Side-chain changes in a nanobody against a metal-sensitive transcriptional repressor

The target was a metal-sensitive transcriptional repressor: MDHTMNENAETLENTNEACEHCTSKTKERSEKEYKDMINRLSRIEGQIRGIKGMVEKDVYCTDILVQVAAVNAALNSFNRVLLANHIKTCVTQDILNGKEETVDELVNTLKKLMK

The starting nanobody was: QVQLVESGGGLVQPGGSLRLSCAASGFDFRISYMNWVRQPPGKGLEWVSGIQFGEDGRTYADSVEGRFTIIRDNDKKMVYLQMTSLKTEDTAVYYCAKDNPLDGDSEPFLEGLDSEGQGTQVTVSS

Every structure and effect described here was computed from a model of the interface, not measured.

The first variant carried the binder mutations G57R/D99Y (numbered sequentially along the chain). G57 had grazed the target's G46, R49 and G50, while D99 formed a salt bridge with the target's R43. With both applied, predicted binding was reduced. The binder could not be placed reliably. Crowding at 57 or the loss of the charge pair could have been responsible.

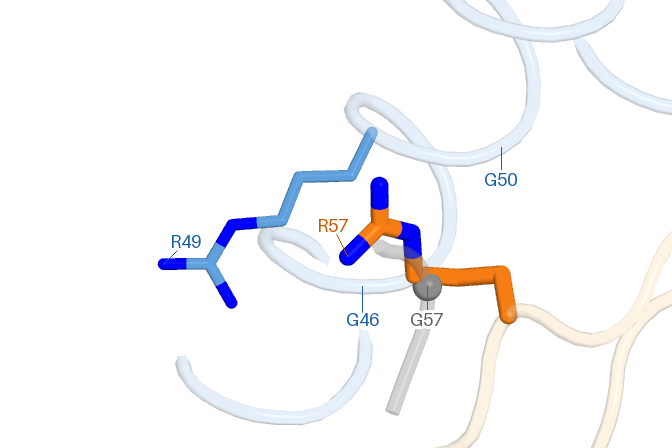
G57R beside the target's G46, R49 and G50, with the old side chain gray, the new one orange and target residues blue. Throughout, dashed lines are the polar contacts of just the one model drawn; a bond that most other predictions lack is treated as absent in the text.

G57L changed that same lightly touching glycine alone. It left the modelled hold on the target looser than the starting design's. Again no dependable pose emerged, which suggested little room for a side chain against the target's helix.

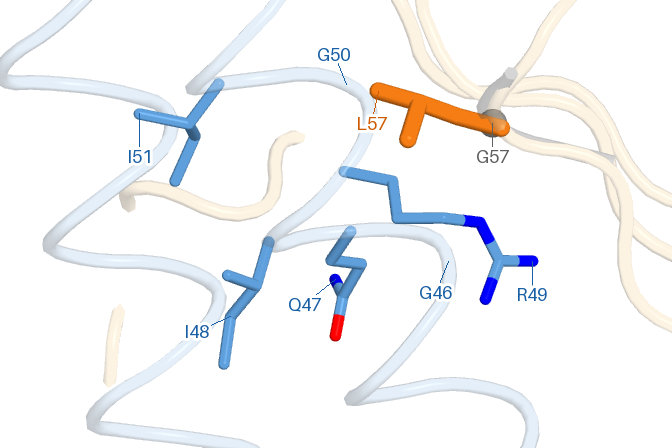
G57L laid onto the earlier design's pose, with target residues G46 through I51.

Next came Q52F/P101F. Q52 had rested on the target's Q47 and G50 and hydrogen-bonded to its Q67, while P101 lay against its V66 and A70. Swapped into the starting design, the pair made little difference to predicted binding and was dropped. F52 reached the target's M54 but gave up the hydrogen bond, and F101 kept only A70, so gains and losses may have cancelled.

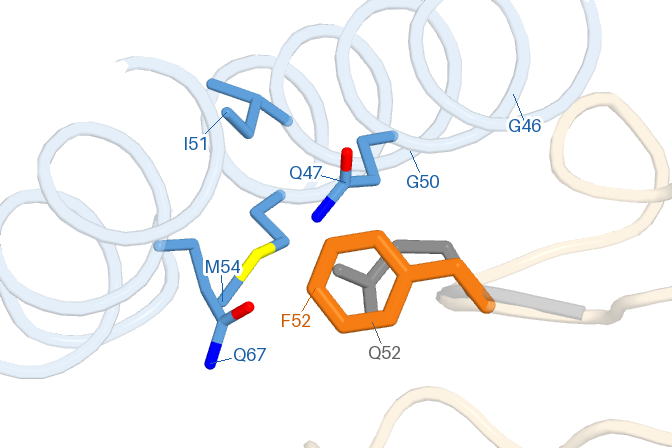
Q52F among the target's Q47, G50, M54 and Q67.

S106F replaced a serine that had no lasting contact with the target. With it applied, binding was expected to stay about the same, and the starting design remained the best so far. The new ring leaned on the target's R40 and R43, but the salt bridge from binder R30 to target D63 disappeared, perhaps offsetting any benefit.

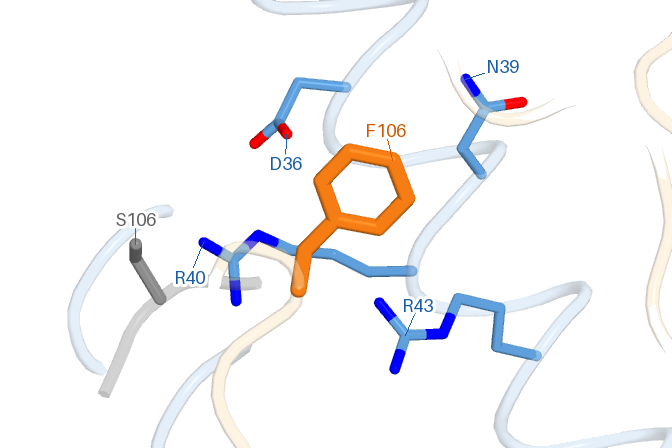
S106F near the target's R40 and R43, with the old binder laid onto the new pose.

In F53W/P101L, the old phenylalanine had covered the target's G50, G53, M54, K57 and V59, and the proline its V66 and A70. The pair left the predicted hold tighter and was carried forward. W53 sat on the target's M54 and V59, L101 moved to its A73 and A74, and binder L102 picked up its A70. Larger hydrophobic groups plausibly suited these nonpolar patches, though neither mutation was tested alone.

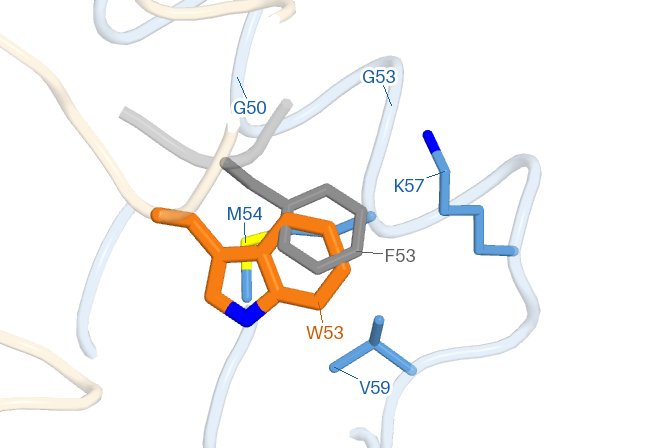
F53W with the target's G50, G53, M54, K57 and V59.

R30N removed the arginine that paired with the target's D63. Introduced into the best design so far, it impaired computed binding. N30 found no steady partner, and a salt bridge between binder D56 and target K57 also went. A short, neutral amide probably could not replace arginine's reach and charge.

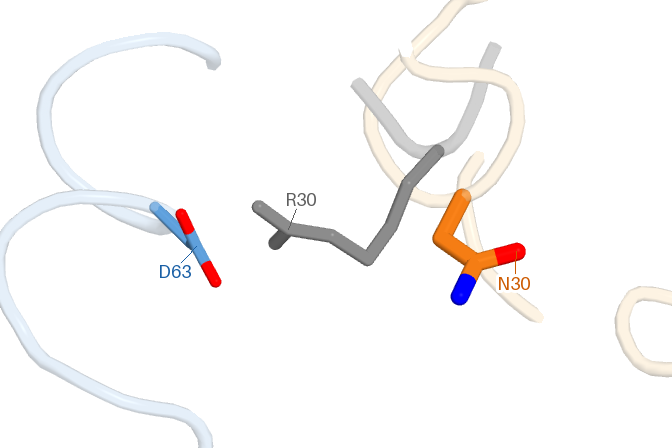
R30N and the target's D63.

Y33V/D56R followed. Y33 had lain against the target's R43 and Q47. D56 had a backbone hydrogen bond to the target's R49, paired with its K57 and sat near its like-charged E56. With both mutations applied, predicted binding fell. R56 kept the backbone bond and formed a salt bridge with E56, but V33 only brushed Q47. Losing the aromatic ring may have cost more than the charge reversal returned.

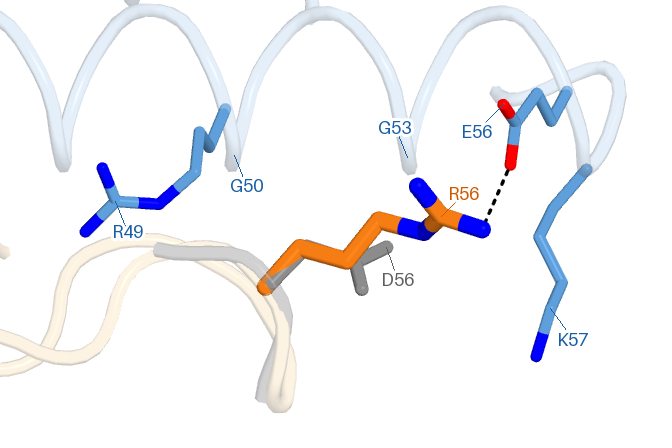
D56R near the target's R49, E56 and K57.

R30L/L113D altered the arginine bridged to the target's D63 and a leucine that skimmed its R43. This left the modelled grip looser than that of the best design so far. L30 hardly reached the target's Q67, and D113 made no stable contact. Binder I31 lost its backbone bond to Q67, and binder E107 its salt bridge to the target's R80. These polar losses likely contributed, though the two mutations could not be separated.

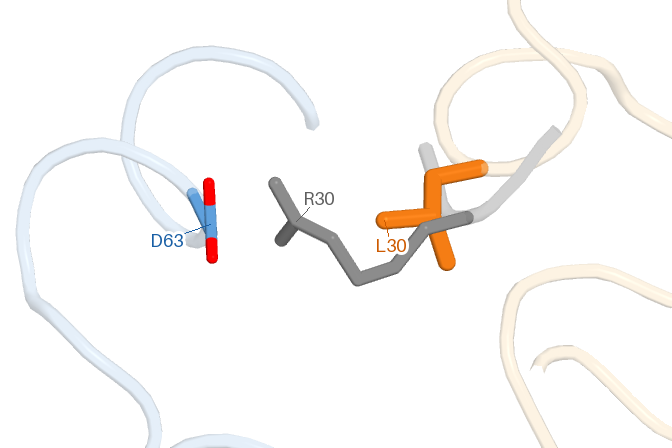
R30L and the target's D63.

Q52L replaced the glutamine that touched the target's Q47, G50 and Q67 and hydrogen-bonded to the last. Swapped in, it boosted predicted binding and was kept. L52 retained those neighbors and added the target's M54. Binder I31 settled against M54 and D63, and binder Y33 bonded to the backbone of the target's R43. Binder R30 and D56 lost their salt bridges, although D56 also escaped the target's E56. Better nonpolar packing apparently outweighed the lost polar links. Phenylalanine had reached the same residues without a net gain, but it is bulkier and had come with a second mutation.

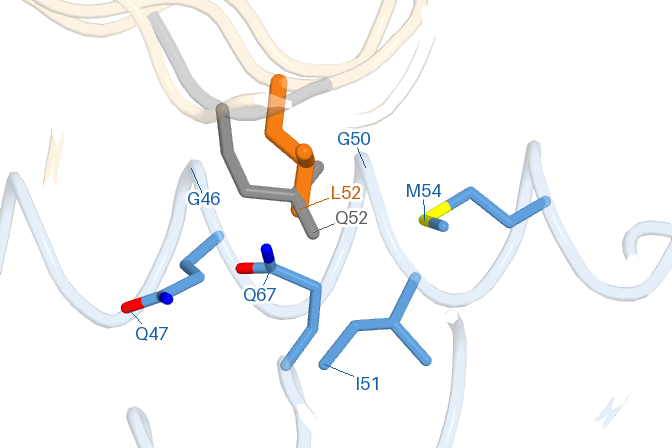
Q52L among the target's Q47, G50, M54 and Q67.

L52H/T59H changed that leucine along with a threonine that contacted the target's S42, R43 and G46 and hydrogen-bonded to the S42 backbone. With the two histidines in place, predicted binding dropped sharply. There was no trustworthy pose to explain why, but polar rings may have fitted poorly where compact side chains had hugged the helix.

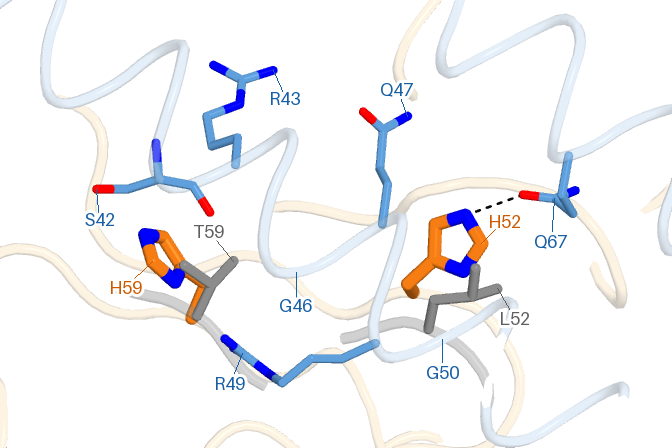
L52H and T59H with the target's S42, R43, G46, Q47, G50 and Q67.

N35Y enlarged an asparagine that by then made only glancing contact with the target's R43. It left the computed hold far looser. Y35 engaged R43 no better, while binder Y33 and T59 both lost their hydrogen bonds to the target's backbone. The ring probably disturbed its neighbors.

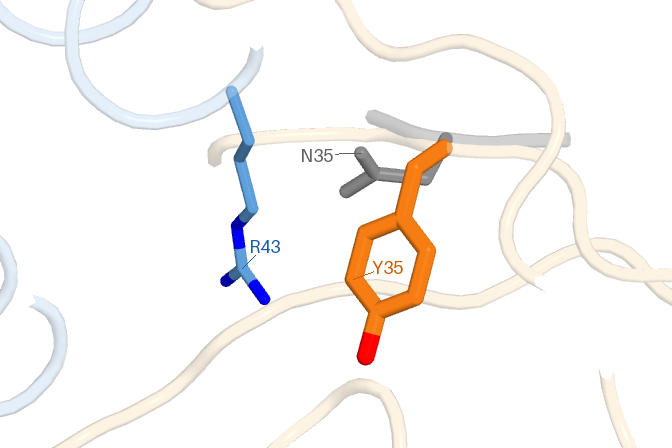
N35Y and the target's R43.

G57L was then tried in the best design so far, where the glycine still skirted the target's G46, R49 and G50. It severely impaired predicted binding. As before, the complex could not be modelled with confidence, consistent with a gap too narrow for leucine or arginine.

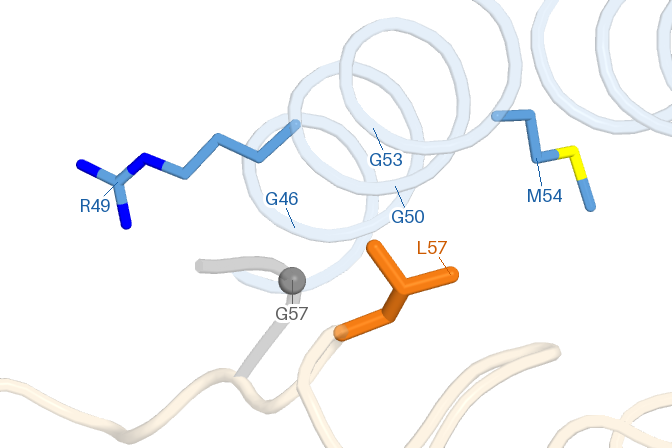
G57L beside the target's G46, R49 and G50.

In Y33F/L101P, the tyrosine had rested on the target's R43 and Q47 and bonded to the R43 backbone, while the leucine now touched only its A70. With both applied, predicted binding was enhanced, and the pair was retained. F33 preserved the packing without the hydroxyl, and the restored proline covered the target's V66 and A70. Binder E107 paired with target R80, and binder P108 met target A73. The ring at 33 seemed to matter more than its hydrogen bond, but either mutation could have supplied the gain.

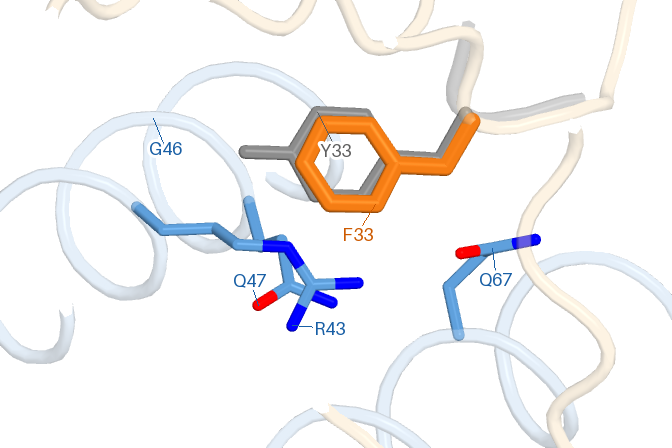
Y33F with the target's R43, G46, Q47 and Q67.

T59Y/P108F replaced the threonine bonded to the target's S42 and a proline lying on its A73 and S77. The pair left the predicted hold much looser. The binder shifted, bringing Y59 against the target's G46, Q47 and Q67, while F108 had no steady partner and binder I31 lost its contacts. Two large rings were probably more than the original pose could accommodate.

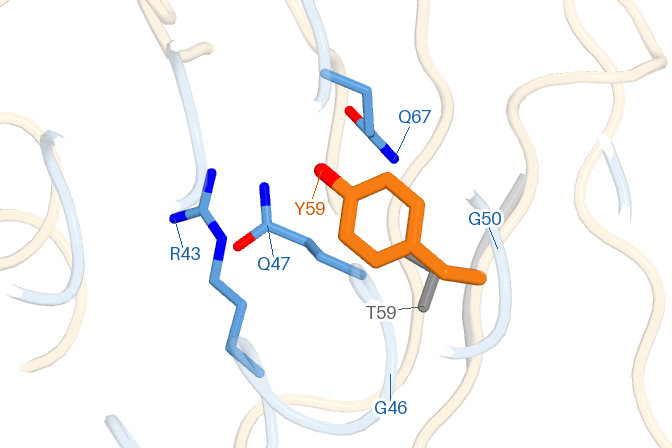
T59Y near the target's G46, Q47 and Q67, with the old binder laid onto the new pose.

R58G/D99N changed an arginine with a backbone hydrogen bond to the target's R49 and the aspartate paired with its R43. Swapped into the best design so far, it greatly impaired computed binding. Neither new residue held a contact, and binder D56, T59 and P108 also lost interactions. Glycine may have loosened the loop, and neutral asparagine could not form a salt bridge, but their separate costs were unknown.

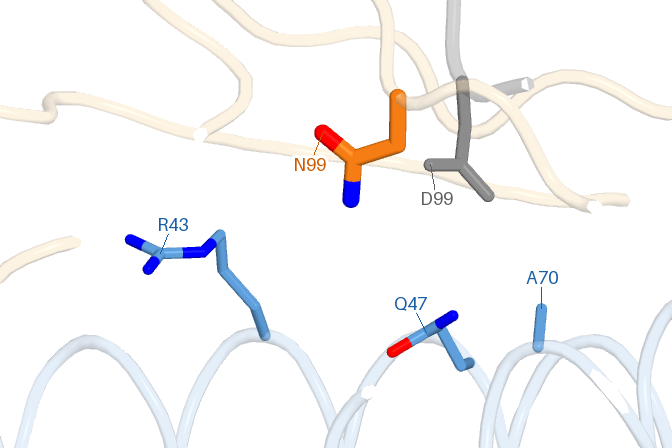
D99N with the target's R43, Q47 and A70.

The best design overall carried Y33F/Q52L/F53W, with position 101 back at proline. Its predicted binding was far better than the starting design's, and its interface was modelled with moderate confidence.

Its sequence was: QVQLVESGGGLVQPGGSLRLSCAASGFDFRISFMNWVRQPPGKGLEWVSGILWGEDGRTYADSVEGRFTIIRDNDKKMVYLQMTSLKTEDTAVYYCAKDNPLDGDSEPFLEGLDSEGQGTQVTVSS

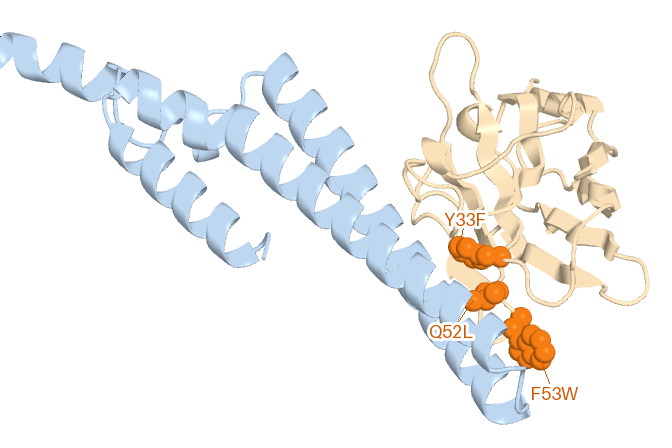
The whole final complex, with the target pale blue, the binder pale orange and side chains that differ from the start as orange spheres.

Against this target, the predictions favored hydrophobic side chains around the target's G50 and M54, with leucine at binder position 52, tryptophan at 53 and isoleucine at 31. They favored surrounding the target's R43 with the binder's aromatic F33, W47 and F109 and an acidic residue at 99. The binder's prolines at 101 and 108 covered the target helix from V66 to S77, and its E107 paired with the target's R80.

Close to the target's S42 to G50 stretch, the predictions preferred small binder residues: asparagine at 35, glycine at 57 and threonine at 59, with backbone bonds from 56 and 58 to the target's R49. Arginine at binder position 30 fared better than its replacements, although its salt bridge did not persist. The predictions argued against bulk at 35 and 57 and, on evidence from paired mutations only, against rings at 59 or 108, histidine at 52, glycine at 58, and removing the ring at 33 or the charge at 99.